# A nanobody against a DUF1344 domain

How does a binder hold a surface on which oily side chains lie among acids? The DUF1344 domain-containing protein from Stappiaceae poses this problem at a site that combines an aromatic loop, a short acidic helix and a strand with backbone groups free to pair. All structures and binding outcomes here are computed predictions, and none has been measured.

Target sequence: MNFIARMTALALSAMIATSAIAGESEGHIVNIDNENATISLSDGQTYLIPVDFYVDDLQPGMKVRVVFDEEGGQKVLADLQIEE

Starting nanobody: QVQLVESGGGSVQAGGSLRLSCAASGSTFSKYNMGWYRQAPGKQRELVAAISSSGRTDYADFVKGRFTISRDNAKNTVYLQMNSLKPEDTAVYYCKASRSVSPYYYDEDGYWGQGTQVTVSS

The two are predicted to dock like this:
Amino acid sequence: MNFIARMTALALSAMIATSAIAGESEGHIVNIDNENATISLSDGQTYLIPVDFYVDDLQPGMKVRVVFDEEGGQKVLADLQIEE
Amino acid sequence: QVQLVESGGGSVQAGGSLRLSCAASGSTFSKYNMGWYRQAPGKQRELVAAISSSGRTDYADFVKGRFTISRDNAKNTVYLQMNSLKPEDTAVYYCKASRSVSPYYYDEDGYWGQGTQVTVSS
Repeated sequence: MNFIARMTALALSAMIATSAIAGESEGHIVNIDNENATISLSDGQTYLIPVDFYVDDLQPGMKVRVVFDEEGGQKVLADLQIEE
Repeated sequence: QVQLVESGGGSVQAGGSLRLSCAASGSTFSKYNMGWYRQAPGKQRELVAAISSSGRTDYADFVKGRFTISRDNAKNTVYLQMNSLKPEDTAVYYCKASRSVSPYYYDEDGYWGQGTQVTVSS
């Protein structure tokens, strides 16, 4: 046993756990899919909307800025701000 | 830009009530999502309550039904009614206005008031 081997295993778990990538993007809303809880932006990407978000004011055509986490090819919104 | 002014803070005995107000000026209040946050010494600022532009409300778990957030768009004002106050509610309370749709996302892009002190004595 040695710390390097244990730290490598912990670092491997931490490196695997860091596969989630935070990102930012902006664009206008192209589509809102209420059935799947997703929003598509003009950046060509589709984002999952958390259930706690205030979505009642969102409409296609709005300019927005998003912050998201990415896990296994799925982009999950951390925030969405309506631009003026 | 939006300017926010809090009022209604002060000292009260445990079990008492206070009503905080946050008056907004400078921009159209009705389109903003509003929130109350608090910060005790040595702690991070934390969400207390939020109210969306359409009136949907959310509360932090520690509120446990003791506080009520509301808004009056005609007066450009948001309120926090605080009942059954406890010493652990002692903090500076801040009002926030944001175009963010996440009630719990802390970001620097919102507008913040200067805060009002709430002190609850046992």

Residues are numbered sequentially along each chain, not by an antibody scheme. At the start, the binder's CDR3 loop runs along target Ala78 to Ile82, and all three CDRs converge on target Tyr54. Each mutant is made from the best design so far and compared with it, and its edits are carried forward only where stated.

## 1. Val101Ile

Val101Ile, in CDR3, leaves the modelled interaction essentially unchanged. Both residues form backbone hydrogen bonds with target Tyr54 and Leu80 and rest against these and Phe53. The longer isoleucine reaches target Leu58 but gives up Ile82, apparently an even trade.

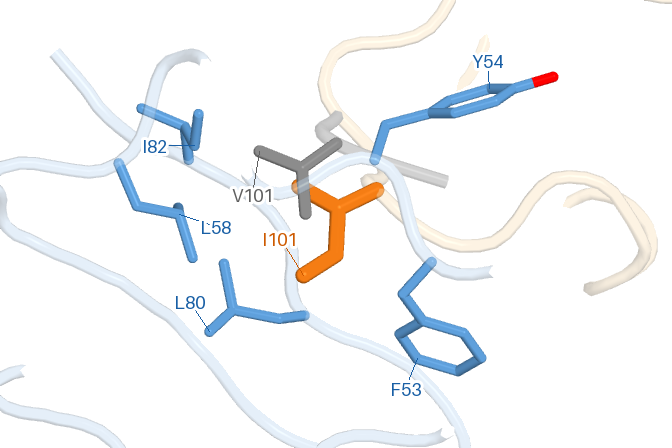
Val101Ile is shown with the old side chain gray, the new one orange, and target Phe53, Tyr54, Leu58, Leu80 and Ile82 blue. In every panel, a dashed line is a polar contact in that particular model; only those that persist from model to model count as bonds in the text.

## 2. Pro103Ile

With Pro103Ile, the modelled interaction gets weaker. The CDR3 proline lies against target Asp52 and Tyr54, whereas isoleucine keeps only Tyr54. Proline also restricts its own backbone, so the edit may relax a useful bend.

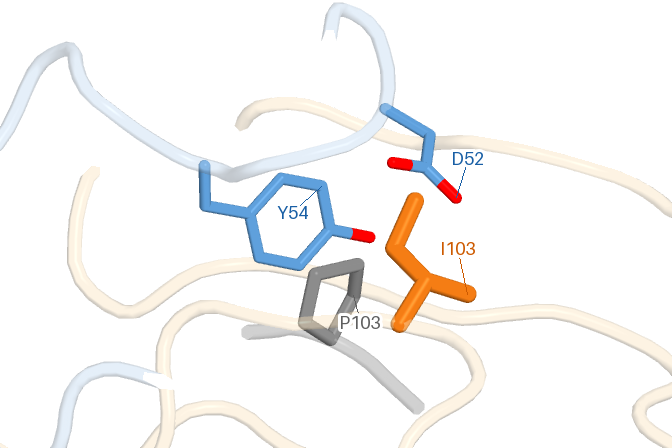
Pro103Ile is shown beside target Asp52 and Tyr54.

## 3. Pro103Thr

Pro103Thr makes the modelled interaction much weaker. The mutant cannot be placed reliably on the target, so its contacts are unknown. A polar, unconstrained residue plausibly replaces neither proline's shape nor its nonpolar contact with target Tyr54.

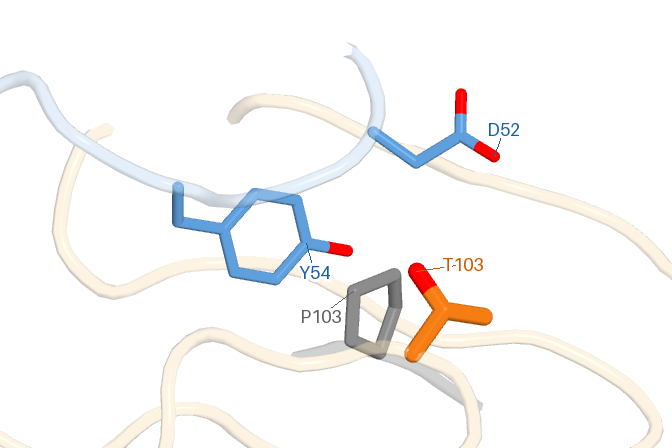
Pro103Thr is laid onto the earlier design's pose, near target Asp52 and Tyr54.

## 4. Asp58Asn

The modelled interaction weakens with Asp58Asn in CDR2. Aspartate hydrogen-bonds to target Tyr54, while the neutral amide only grazes it. Losing that hold with no substitute at this position is the likely cost, although binder Pro103 gains contact with target Phe53.

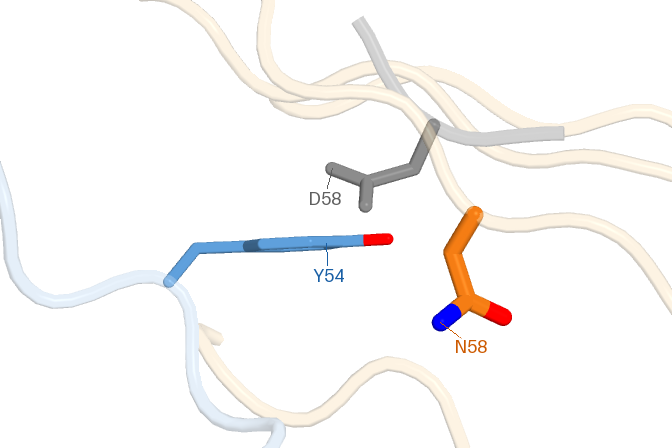
Asp58Asn appears next to target Tyr54.

## 5. Ser100Tyr

Ser100Tyr, in CDR3, greatly weakens the modelled interaction. The small serine hydrogen-bonds to target Asp79, and no dependable arrangement emerges for tyrosine. Its ring may be too bulky for a position so close to the target strand.

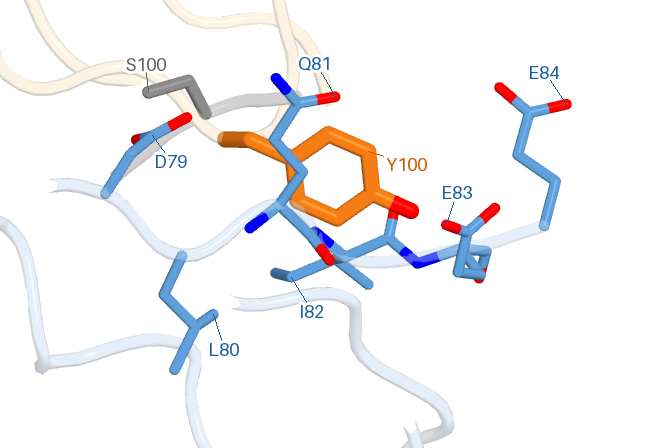
Ser100Tyr is superimposed on the earlier pose, along target Asp79 to Glu84.

## 6. Arg99Tyr

After Arg99Tyr, the modelled interaction is much weaker. This CDR3 arginine pairs its backbone with that of target Ile82 and also leans on that residue. The mutant's placement is too uncertain for contacts to explain the loss.

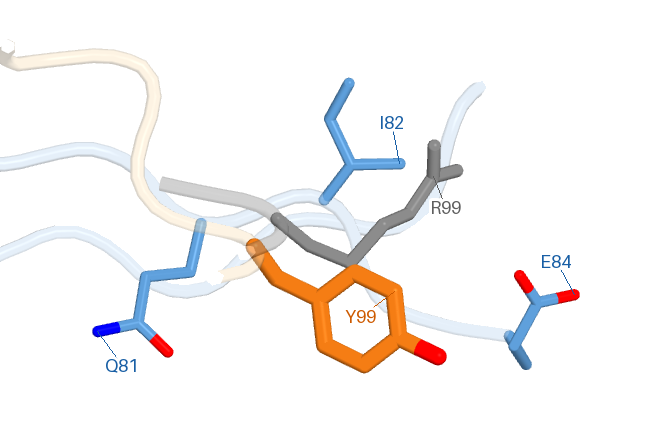
Arg99Tyr is drawn with target Gln81, Ile82 and Glu84.

## 7. Asp109Leu

Asp109Leu gives a weaker modelled interaction. The CDR3 aspartate only brushes target Gln81, leucine finds no lasting partner, and binder Val101 loses contact with target Ile82. The effect may be indirect, passing through the shape of the loop.

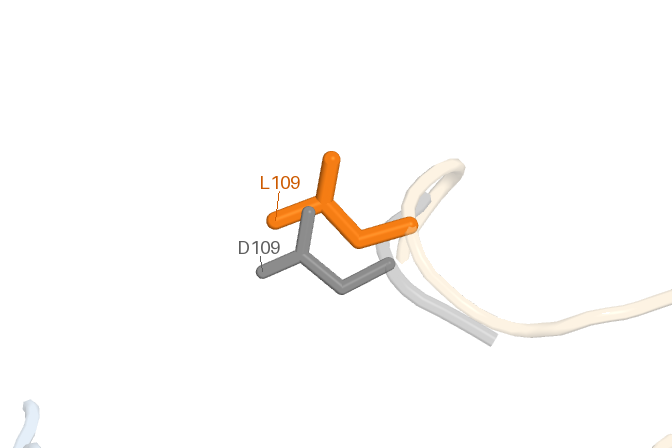
Asp109Leu is shown with the old binder laid onto the new pose and no target residue near enough to draw.

## 8. Ser102Asn

Ser102Asn makes the modelled interaction stronger and is carried forward. Like serine, the CDR3 asparagine rests on target Phe53, but it also hydrogen-bonds to the backbone of target Ala78. It touches target Asp79 too, and bonds to it through its own backbone. The longer amide seems to span a gap that the hydroxyl cannot.

Elsewhere, binder Ala50 and Tyr105 gain contact with target Tyr54 and Val67, respectively. Binder Val101 slips from target Ile82, and binder Asp107 loses its hydrogen bond to target Gln81.

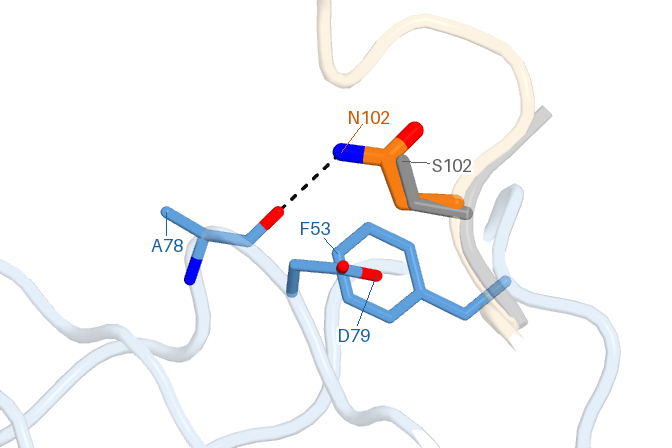
Ser102Asn is shown among target Phe53, Ala78 and Asp79.

## 9. Ser53Leu and Asp58Pro

Together, Ser53Leu and Asp58Pro in CDR2 strengthen the modelled interaction, and both are kept. Leucine gives up serine's hydrogen bond to target Asp57 and scarcely reaches it. Proline loses aspartate's bond to target Tyr54 but stays packed against it, a reasonable role for a nonpolar ring.

Binder Tyr104 now meets target Asp52, and binder Val101 and Asp107 recover their lost contacts. Binder Ala50 eases away from target Tyr54, and binder Asn102 loses its backbone bond to target Asp79. The gain cannot be assigned to either edit alone.

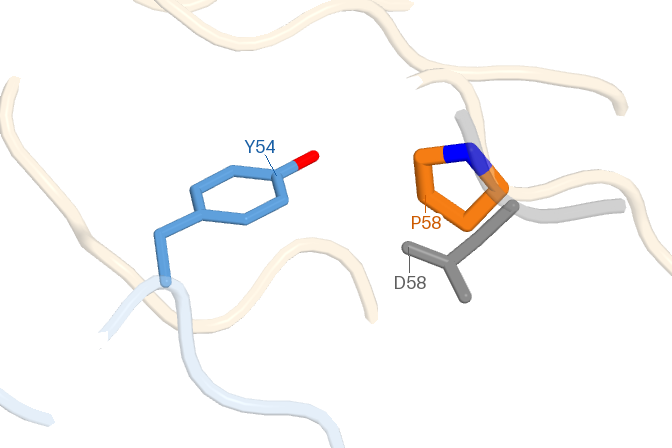
Asp58Pro appears next to target Tyr54.

## 10. Tyr105Leu

The modelled interaction gets weaker with Tyr105Leu. The CDR3 tyrosine covers target Ala78 and Asp79, while leucine covers only Asp79, suggesting that the broad ring fits this stretch better. The hydrogen bond to target Gln81 also passes from binder Asp107 to Asp109.

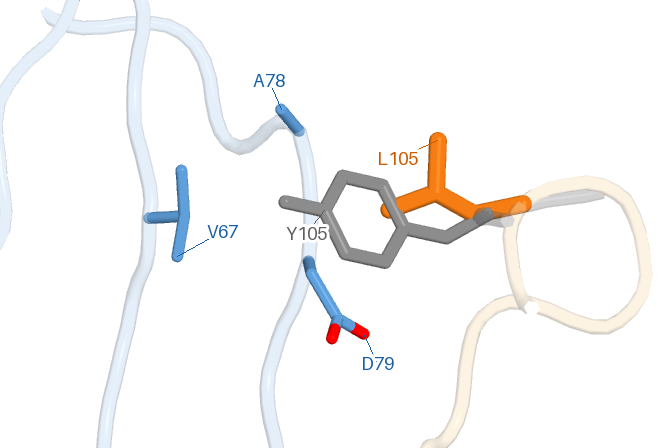
Tyr105Leu is drawn with target Val67, Ala78 and Asp79.

## 11. Pro103Leu

Pro103Leu sharply weakens the modelled interaction. Proline sits against target Tyr54, but the leucine mutant has no trustworthy docking geometry. With isoleucine and threonine also unfavorable, proline's shape probably matters more than hydrophobicity alone.

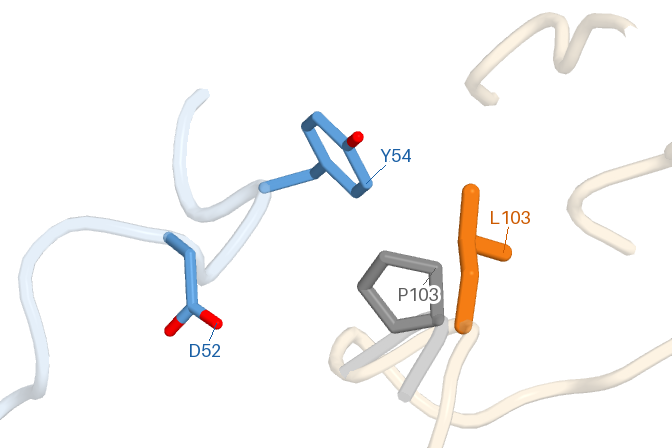
Pro103Leu is shown beside target Asp52 and Tyr54.

## 12. Asn102Ser

The reversion Asn102Ser leaves the modelled interaction much weaker. Serine still touches target Phe53, but the hydrogen bond to the backbone of target Ala78 disappears. This supports that bond as the source of asparagine's advantage.

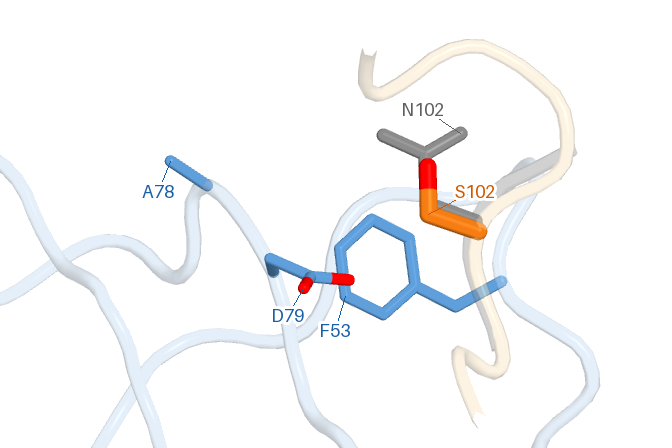
Asn102Ser is shown with target Phe53, Ala78 and Asp79, the old binder laid onto the new pose.

## 13. Arg99Tyr

Made in the present design, Arg99Tyr leaves the modelled interaction about the same, and arginine stays. Tyrosine preserves the backbone pairing with target Ile82. It exchanges arginine's packing and additional hydrogen bond there for similar contacts with target Glu84. The contrast with mutant 6 suggests that an edit's cost depends on the rest of the binder.

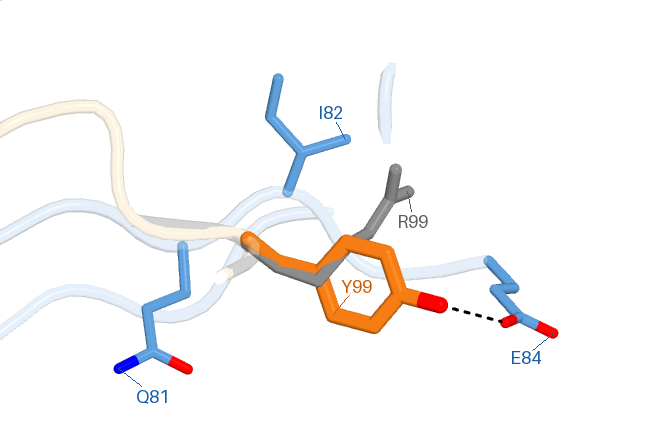
Arg99Tyr is shown with target Gln81, Ile82 and Glu84, the old binder laid onto the new pose.

## 14. Asn33Gly

With Asn33Gly in CDR1, the modelled interaction gets stronger, and the edit is kept. Asparagine lies against target Tyr54, whereas glycine makes no persistent contact. Binder Leu53, however, now settles against target Asp57 and bonds to it through its own backbone. Removing a side chain may let the neighboring CDR2 sit closer.

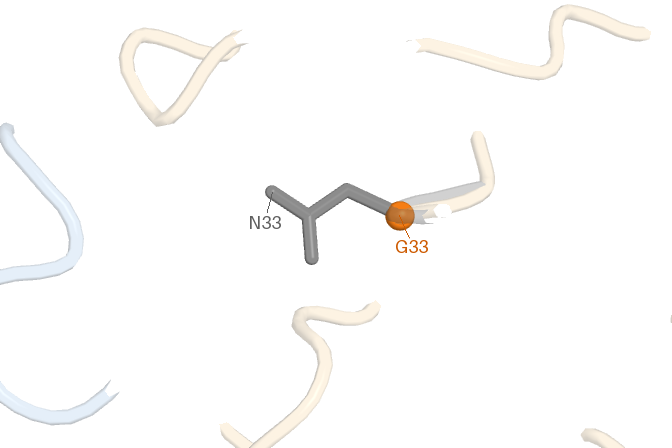
Asn33Gly is shown with the old binder laid onto the new pose and no target residue near enough to draw.

## 15. Val101Phe

Val101Phe yields a much weaker modelled interaction. The backbone bonds to target Tyr54 and Leu80 survive, and the ring reaches target Asp57, Leu58 and Gln81. Yet it loses target Phe53, and binder Leu53 no longer rests on target Asp57. The ring probably overfills a space that accepts valine or isoleucine.

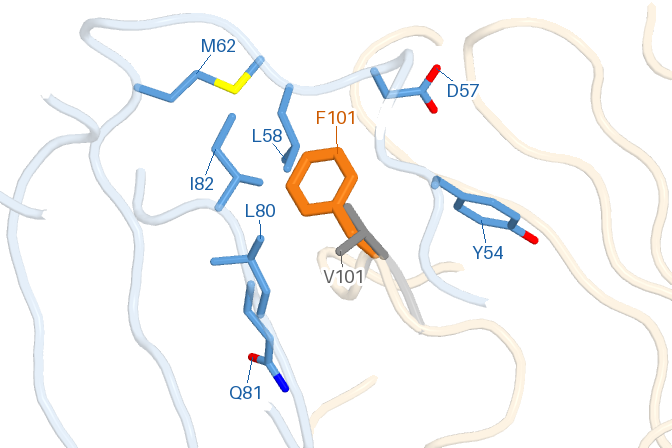
Val101Phe is shown among target Tyr54, Asp57, Leu58, Met62, Leu80, Gln81 and Ile82.

## 16. Ala50Leu

The modelled interaction becomes far weaker with Ala50Leu in CDR2. Neither residue does more than skim target Tyr54, so direct contacts offer no explanation. Binder Arg99 loses a hydrogen bond to the backbone of target Ile82, binder Tyr105 leaves target Ala78, and binder Pro103 gains target Asp52. The added bulk may be displacing CDR3.

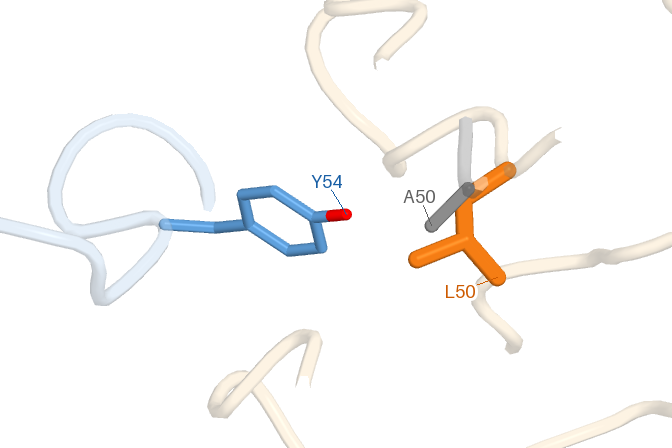
Ala50Leu appears next to target Tyr54.

## 17. Tyr104His

Tyr104His, in CDR3, weakens the modelled interaction. Both rings lie against target Asp52, so the contacts do not account for the difference. Tyrosine's larger surface may contribute.

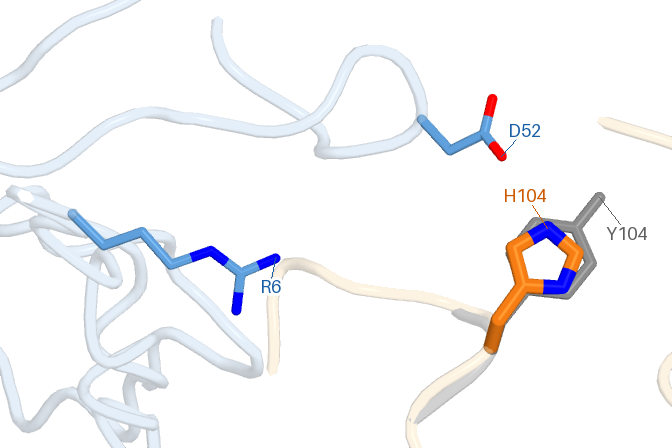
Tyr104His is drawn with target Arg6 and Asp52.

## 18. Ser54Asp

After Ser54Asp in CDR2, the modelled interaction is weaker. Serine bonds to target Asp57 through both its backbone and its hydroxyl. Aspartate keeps only the backbone bond and brings a negative charge close to target Asp56 and Asp57, which probably repel it.

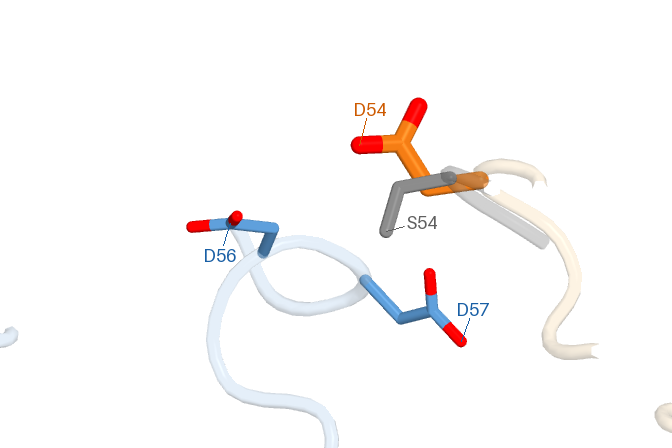
Ser54Asp is shown beside target Asp56 and Asp57.

## What the target asks of a binder

The best design overall is mutant 14, which carries Asn33Gly, Ser53Leu, Asp58Pro and Ser102Asn. Its modelled interaction is much stronger than that of the starting nanobody, and its interface is predicted with confidence.

Final sequence: QVQLVESGGGSVQAGGSLRLSCAASGSTFSKYGMGWYRQAPGKQRELVAAISLSGRTPYADFVKGRFTISRDNAKNTVYLQMNSLKPEDTAVYYCKASRSVNPYYYDEDGYWGQGTQVTVSS

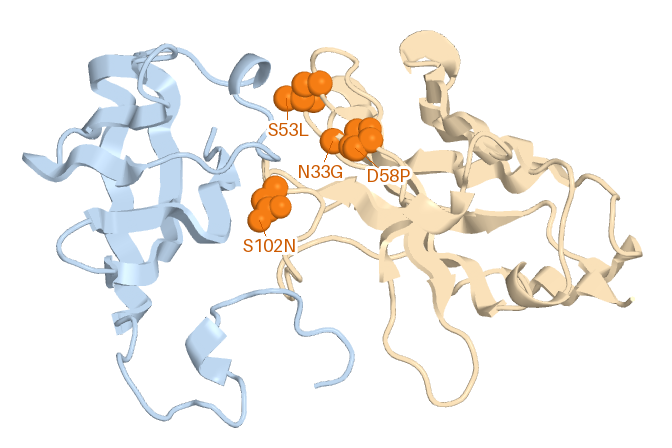
The final complex is shown with the target pale blue, the binder pale orange and the side chains that differ from the start as orange spheres.

The predictions favor a CDR3 that bonds to the target's backbone: binder Arg99 to target Ile82, binder Val101 to target Tyr54 and Leu80, and the amide of binder Asn102 to target Ala78. Along this loop they prefer a small serine at 100, valine or isoleucine at 101, proline at 103 and tyrosines at 104 and 105. Binder Asp109, preferred over leucine, forms a salt bridge with target Arg65 in the final model.

Around target Tyr54, the predictions favor small binder residues, glycine at 33 and alanine at 50. Binder Leu53 and Pro58 are supported as a pair, and a neutral hydrogen-bond donor at binder position 54 suits target Asp57. They disfavor bulky side chains at binder positions 50 and 100, an aromatic ring at 101, the loss of proline at 103, and negative charge facing the target's acidic helix.